A nanobody against glutathione-specific gamma-glutamylcyclotransferase

A tryptophan on a loop, flanked by an aspartate and a glycine, was the landmark of this binding site. It belonged to our target, a glutathione-specific gamma-glutamylcyclotransferase from Alphaproteobacteria. Every structure and outcome you will meet here reflects a model's prediction, with nothing measured at the bench.

The target sequence was: MSKFAVNPPPTEAVDLSDEARRVHLTGFLTKAPDPKDIWVFAAGSLIWRSDFEPAEARNGTLHGYARHFSFWTIRARGRPDNPGLGLALEPDSTTCQGKVFRLHPDSRDSDLKALWLREMFSGVYFPTWCPVVTDAGMVPAICFVGNRDHQNYAGRLPDDEAAAIIARAEGDWGRCREYLDLLVDALDREGLEDAAMVRLRDLVDQHEAQHEAQHEAGK

The starting nanobody, numbered sequentially like the target, was: DVQLVESGGGLVQPGGSLRLSCAASGRTFIIILMGWFRQAPGKAREFVVAIYKGGKTEDAVSLEGRFTISRDNAKNTVYLQINSLRPEDTAVYYCASADDGFFDKFFKGGEADYWGQGTLVTVSS

Predicted starting complex, target first:
């Protein structure tokens, strides 16, 4: 275990029940700033793959949060014996550029249920209402933020250590680094900036090149 | 984008076997899940089997044991081995793929990001 990790990697995945997600969604929506006009902030895979047809999409900036690969993953992008790291939004003294989607009124209920199944599967995130700044004004949006009290919270490992983990890990959905590659590609395609994620990918590349050089030297 | 091309369909005798192929091209690195659906004449399209990029498989319970999927990531190709063919297996077989996302729509709703053109399998009675 890394001496910088908040928690050790989990040995098994623990999922929330359908009932827990349904109760949570219902309670969360009672606090919606505008129940007729629901926006969702996308920091990760929702940028290149939303499971809904939004009524509107904008580029937006979330203040006070940043992307970090700070959660252990042992199913999709890692294994118990070779854990990976998953993406989360965490409080930070900077900004996070992403997409913000207005849910279509005709499908809003089903879209929210699907979103909760996707984002609240294991409880590593919790939703909160955050202001997102767009070129057409501020919208209050659902933001899924990392739950630092969760047993899967690895913490903010040193970048070089996180990069080493991301470079080697693989799970049911393929290599851990592929999520980072997809994220950086999607941000670039959308004209969104995140220098920290580009730097992390560069570090992952260096770890793979270093591993390849060691392999060639041992021959 | 992604293009999917099926091959391997044809006419077979009951009890026979057939191997279908589906080759993906384009932005194939975004594909997490590949699989097969089928549509018999006059029926809704139904899920048959799928495989994740990491090798995990999912199959329809009613077809367990007769349909085997495999994946060659280097060739971006999946294969469907169909054994002990029965007349009720006659259908157009469609290759389908899904990116990172909500897979319930794939398995339960018959939705996918990309579809092939389909290949006909006919099992003579």

That tryptophan was Trp173, and the binder's Ile32, Tyr52, Asp100 and Phe103 gathered around it. Each candidate was compared with the reference, the best design up to then, beginning with this starting nanobody.

Where F29I/G54P was made, predicted affinity fell sharply. The binder's Phe29, in CDR1, had rested on target Leu182, and its Gly54, in CDR2, had made a backbone hydrogen bond with target Asp172. Proline restricts the backbone and lacks an amide hydrogen, which may have mattered, but the candidate had no reliable pose to inspect.

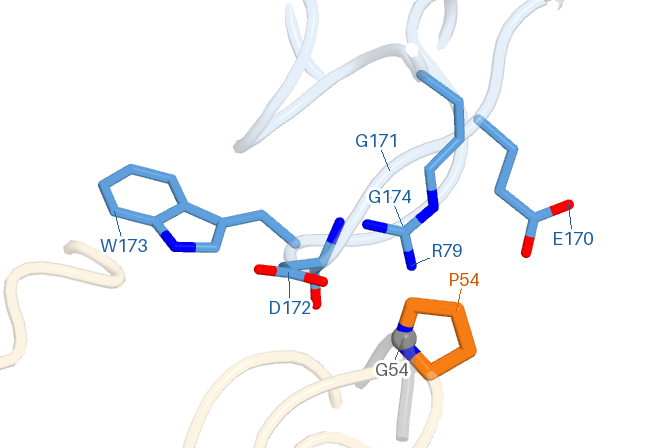
G54P is overlaid on the earlier pose near target Asp172 and Trp173, with the old side chain gray, the new one orange and target residues blue. The close-ups each come from a single predicted structure, whose polar contacts are dashed; the discussion ignores those that don't recur across predictions.

When I32W/G101D was introduced, predicted binding was greatly weakened. The binder's Ile32 had leaned on Trp173, while Gly101, in CDR3, had only grazed target Arg49, Arg118 and Trp173. Both replacements were bigger, so crowding was plausible, although the model could not place this binder convincingly.

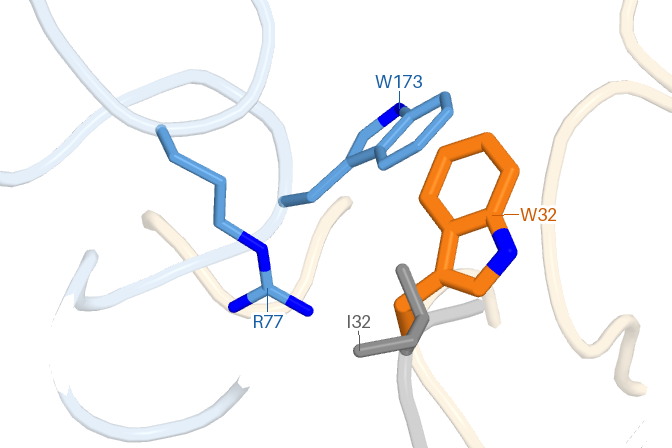
I32W is shown with target Arg77 and Trp173.

Next came K53R, and the computed verdict was inconsequential. Like lysine, arginine in this CDR2 position formed a salt bridge with target Glu178, and it also lay against Trp173 and Gly174. Elsewhere, binder Asp100 gained a bridge to target Arg118, while binder Lys105 lost its hydrogen bond to the backbone of target Asp51. The reference kept its lysine.

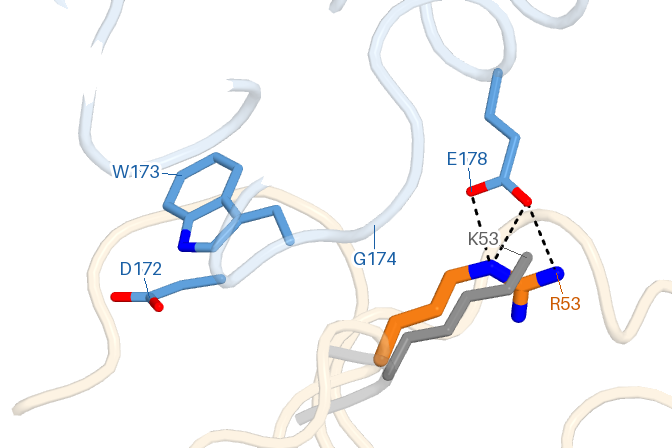
K53R is shown with target Trp173, Gly174 and Glu178.

We tried Y52F/F102R, and binding dropped, according to the model. The binder's Tyr52 had sat against Trp173, and Phe102, in CDR3, against target Leu117. A charge beside that leucine might have been unwelcome, but no dependable pose emerged, and the two effects could not be separated.

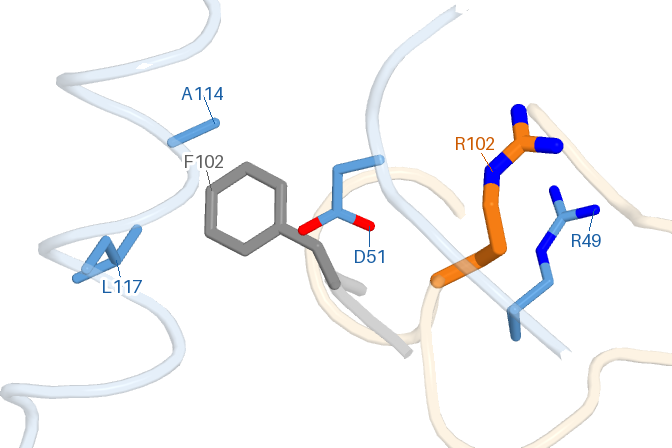
F102R is shown with target Arg49, Asp51 and Leu117.

With G54N/G101Y, the binder was predicted to rank far below the reference. Two glycines, one bonded to target Asp172 and one skimming Trp173, acquired side chains. Lost room or flexibility could have been responsible, though the pose was too uncertain to tell.

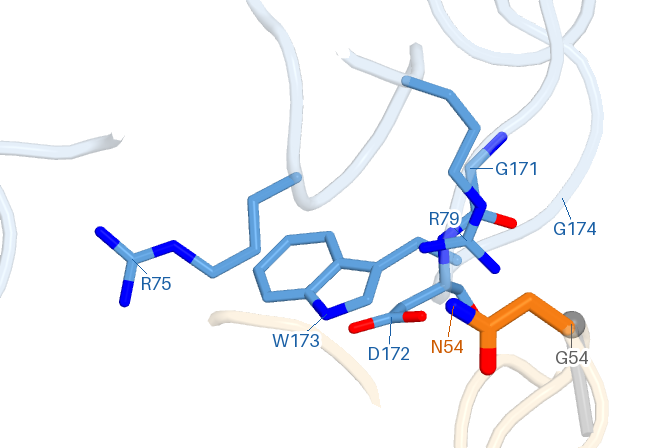
G54N is overlaid on the earlier pose near target Gly171, Asp172 and Trp173.

Now consider G54Y/D113E, which badly hurt predicted binding. It put a ring where the binder's backbone had met Asp172, and lengthened the CDR3 aspartate that had paired with target Arg49. Glutamate kept the charge, but with no trustworthy pose, the fate of that salt bridge was unknown.

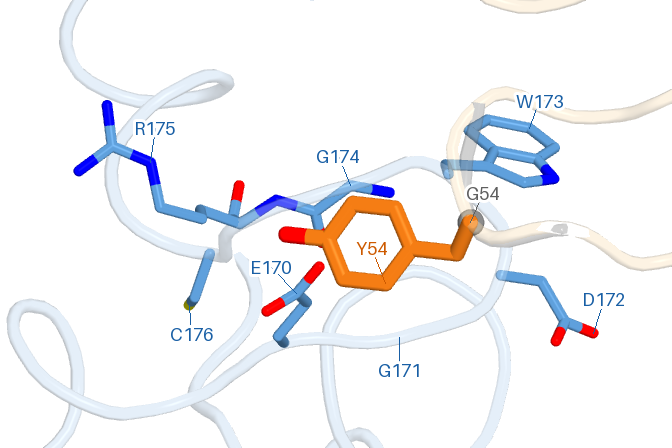
G54Y is overlaid on the earlier pose near target Asp172, Trp173 and Gly174.

Where G54A was made alone, modelled affinity declined. Alanine kept the backbone bond to Asp172 and added some packing there. Binder Lys53 gained contact with Trp173, and Asp99 a bridge to target Arg49, but binder Arg27 lost its bridge to target Asp185, and Lys105 its bond to Asp51. Even a methyl group, it seemed, could disturb how the binder sat.

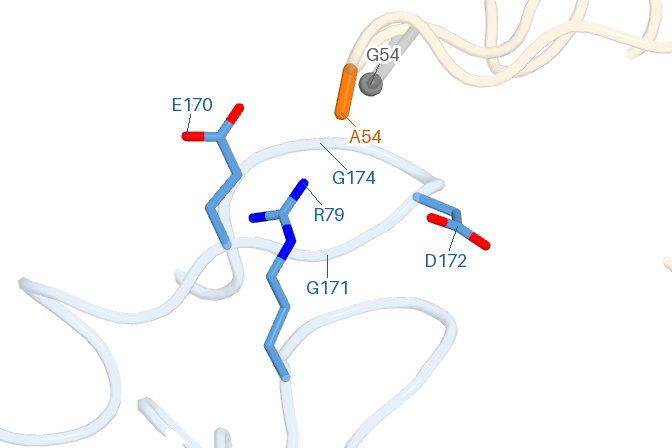
G54A is shown with target Gly171, Asp172 and Gly174.

When G101Q/F102R went into the reference, predicted binding became much weaker. The binder's small glycine near Trp173 and its hydrophobic contact with Leu117 both gave way to long polar side chains. No credible pose resulted, so neither mutation could be singled out.

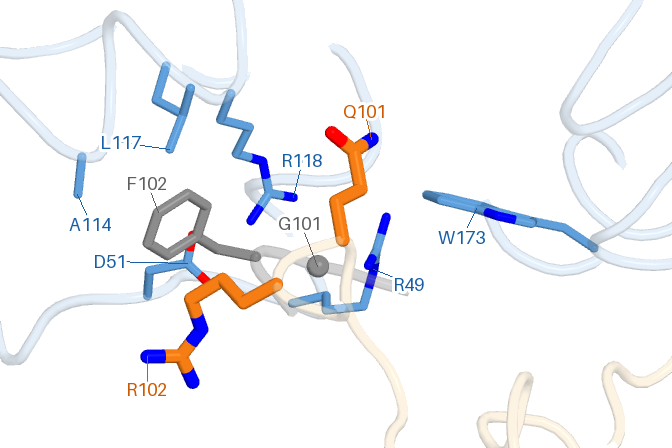
G101Q/F102R is shown with target Leu117, Arg118 and Trp173.

For G54R/D113Y, the computed verdict was strongly detrimental. Arginine beside target Asp172 might sound attractive, but it replaced a glycine whose backbone already bonded there, while tyrosine removed the charge facing target Arg49. The model settled on no clear arrangement.

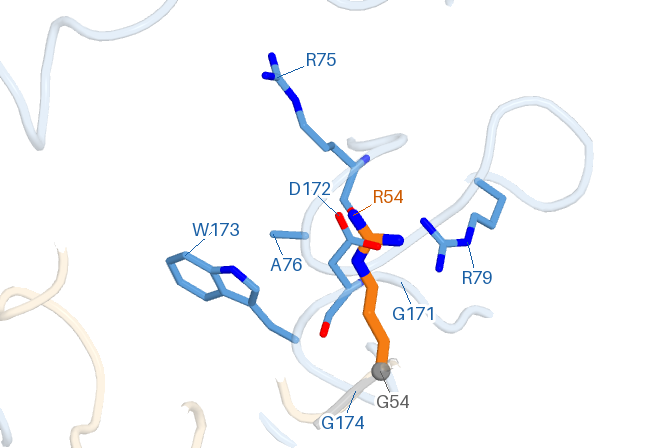
G54R is overlaid on the earlier pose near target Arg79, Asp172 and Trp173.

We tried G54A/D113N, and predicted binding fell steeply, leaving no reliable pose. This was a larger loss than G54A alone had caused, suggesting that neutralizing the binder's partner for target Arg49 carried its own cost.

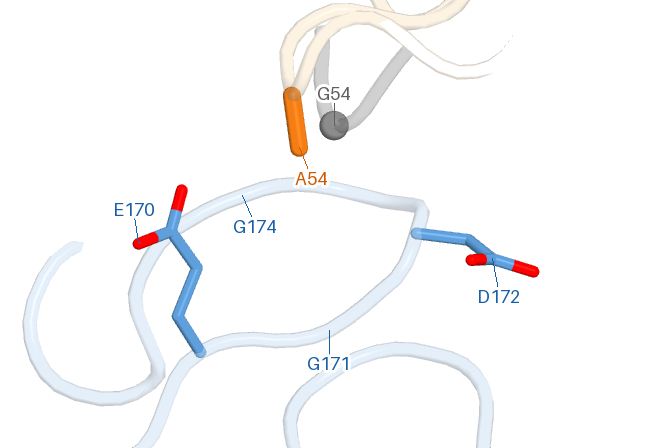
G54A is shown with target Glu170, Gly171 and Asp172.

With F29D/Y52F, the binder was expected to rank above the reference. Its Asp29 still touched target Leu182, and Phe52 still lay against Trp173, so the tyrosine hydroxyl appeared dispensable. Binder Arg27 lost its bridge to Asp185, and Ile30 loosened against Leu182. Those contacts did not explain the gain, and both mutations went forward together as the new reference.

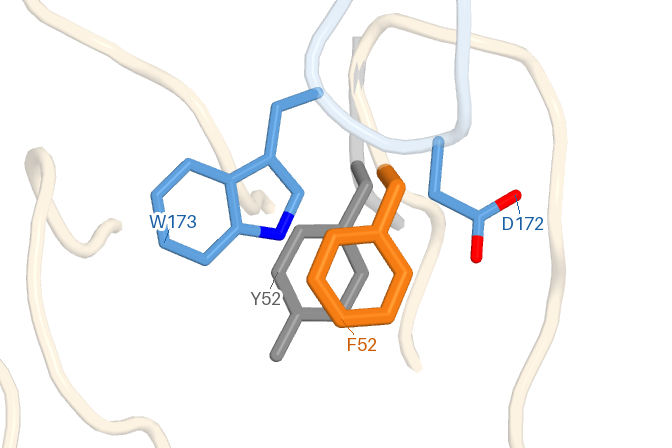
Y52F is shown with target Asp172 and Trp173.

Now take I30L, which helped predicted binding. Leucine, like the isoleucine before it in CDR1, only brushed target Trp48 and Leu182. However, binder Lys53 gained packing on target Gly174, and Phe102 on target Phe121, so the different branching may have acted indirectly. This candidate became the reference.

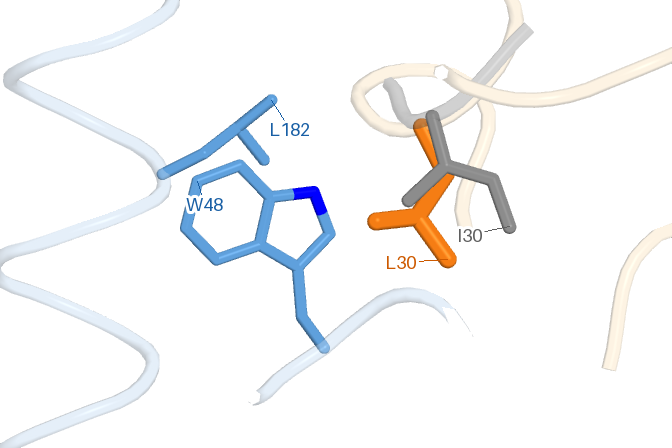
I30L is shown with target Trp48 and Leu182.

Where D99G/F102V was made, predicted affinity climbed. In CDR3, Gly99 gave up the aspartate's packing and salt bridge with target Arg49, and Val102 stayed against Leu117 and Arg118 but no longer reached Phe121. Binder Asp100 gained packing on target Ser45 and Arg27 recovered its bridge to Asp185, while binder Lys56 lost one to Asp172. Perhaps smaller side chains let the loop settle better. The pair was carried into the reference, with the credit undivided.

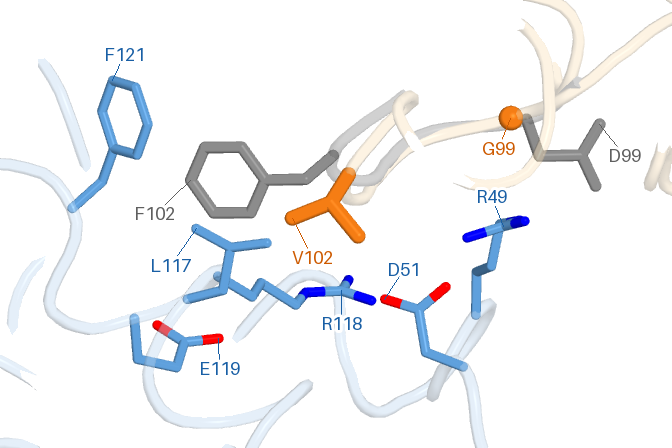
D99G/F102V is shown with target Arg49, Leu117, Arg118 and Phe121.

When K53R/F106L was introduced, modelled binding was weakened. Binder Arg53 held on to Gly174 and Glu178 and added Trp173, while Leu106, in CDR3, grazed target Arg49 where phenylalanine had made no lasting contact. Binder Lys56 regained its bridge to Asp172, but Phe103 came off Trp173, and the bridges from Asp100 to Arg118 and Arg27 to Asp185 disappeared. Those losses may have outweighed the gains.

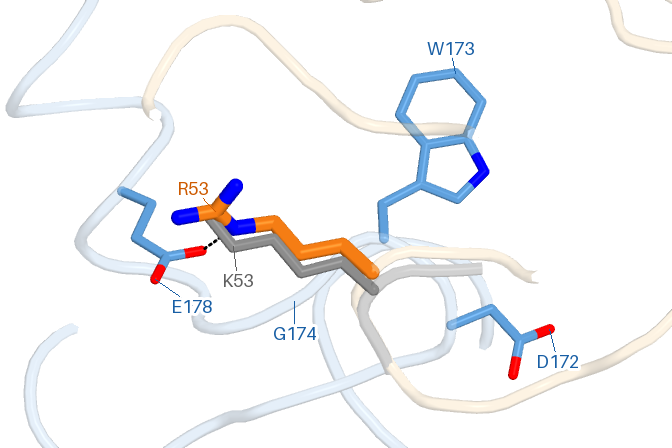
K53R is shown with target Asp172, Trp173 and Glu178.

For D113Y alone, the computed verdict was detrimental. The binder's tyrosine lay against target Arg49 and hydrogen-bonded to it and to Asp51, but the salt bridge was gone. Binder Asp100 also lost its hydrogen bonds to Ser45 and Arg49, and Arg27 its bridge to Asp185. Neutral contacts were apparently a poor substitute for the charge pair.

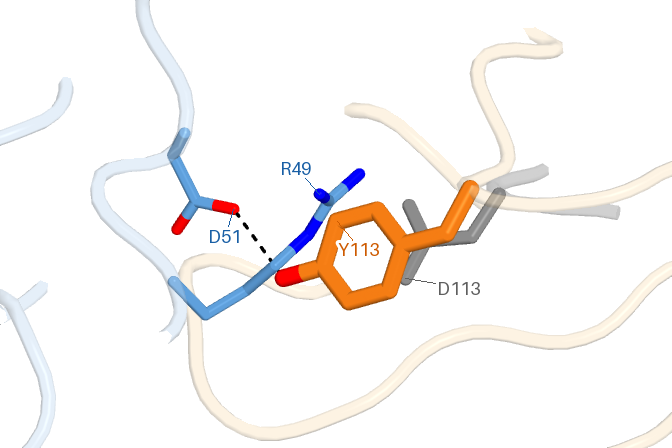
D113Y is shown with target Arg49 and Asp51.

We tried D100N, and binding plunged in the prediction. The binder's aspartate had hydrogen-bonded to target Ser45, packed against Ser45 and Trp173, made a backbone hydrogen bond with Arg49 and paired with Arg118. Asparagine merely skimmed Arg49 and Asp51. Arg27 lost its bridge too, and new bonds from binder Gly99 to Arg49 and Lys56 to Asp172 did not compensate. Since the two side chains are nearly the same size, the charge was probably what held this position in place.

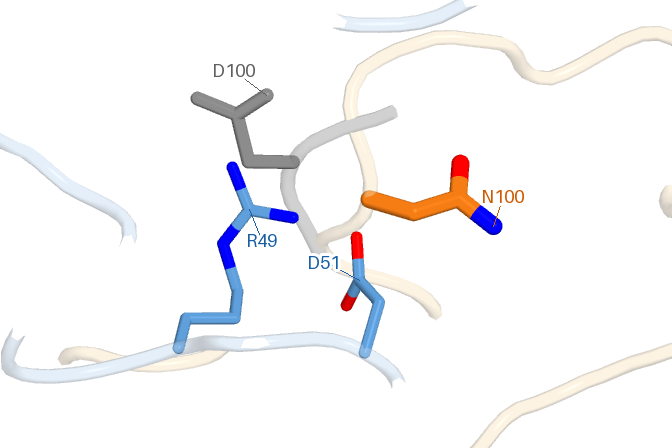
D100N is shown with target Arg49 and Asp51, with the old binder overlaid on the new pose.

With K53R alone, the binder was predicted to rank alongside the reference, which stayed unchanged. Arginine again kept the Glu178 bridge and added contact with Trp173. This suggested that the loss with K53R/F106L had come from F106L or from the combination.

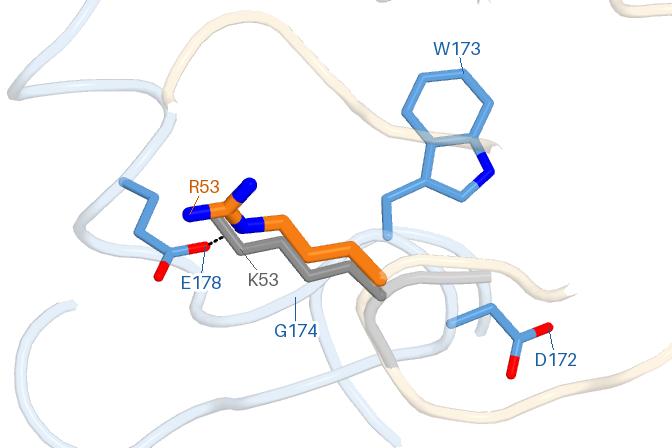
K53R is shown with target Trp173, Gly174 and Glu178.

The best design overall therefore carried F29D/I30L/Y52F/D99G/F102V. It was predicted to bind far better than the starting nanobody, with a confidently modelled interface.

Its sequence was: DVQLVESGGGLVQPGGSLRLSCAASGRTDLIILMGWFRQAPGKAREFVVAIFKGGKTEDAVSLEGRFTISRDNAKNTVYLQINSLRPEDTAVYYCASAGDGVFDKFFKGGEADYWGQGTLVTVSS

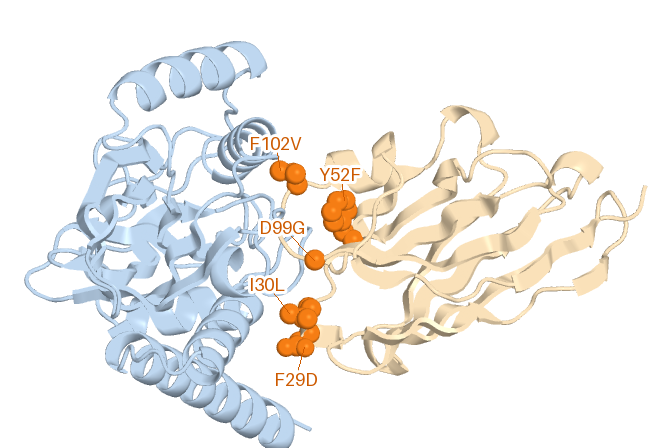
The final complex is shown with the target pale blue, the binder pale orange and the side chains that differ from the start as orange spheres.

So what did this target want? The predictions favored hydrophobic side chains around its Trp173, supplied by binder Ile32, Phe52 and Phe103. They favored aspartate at binder position 100, facing Ser45 and Arg118, and at 113, facing Arg49. Position 54 did best as glycine, its backbone bonded to target Asp172, and either lysine or arginine at 53 served target Glu178. Valine at 102 sufficed against target Leu117, in company with glycine at 99. In CDR1, leucine was preferred to isoleucine at 30 and aspartate was accepted at 29, while the bridge from Arg27 to target Asp185 was present in the end but had not been needed for every gain.

The predictions argued against any side chain tried at binder position 54, and against removing the charge at 100 or 113. Tryptophan at 32, larger residues at 101, arginine at 102 and leucine at 106 also deserved caution, although each was seen only alongside another mutation.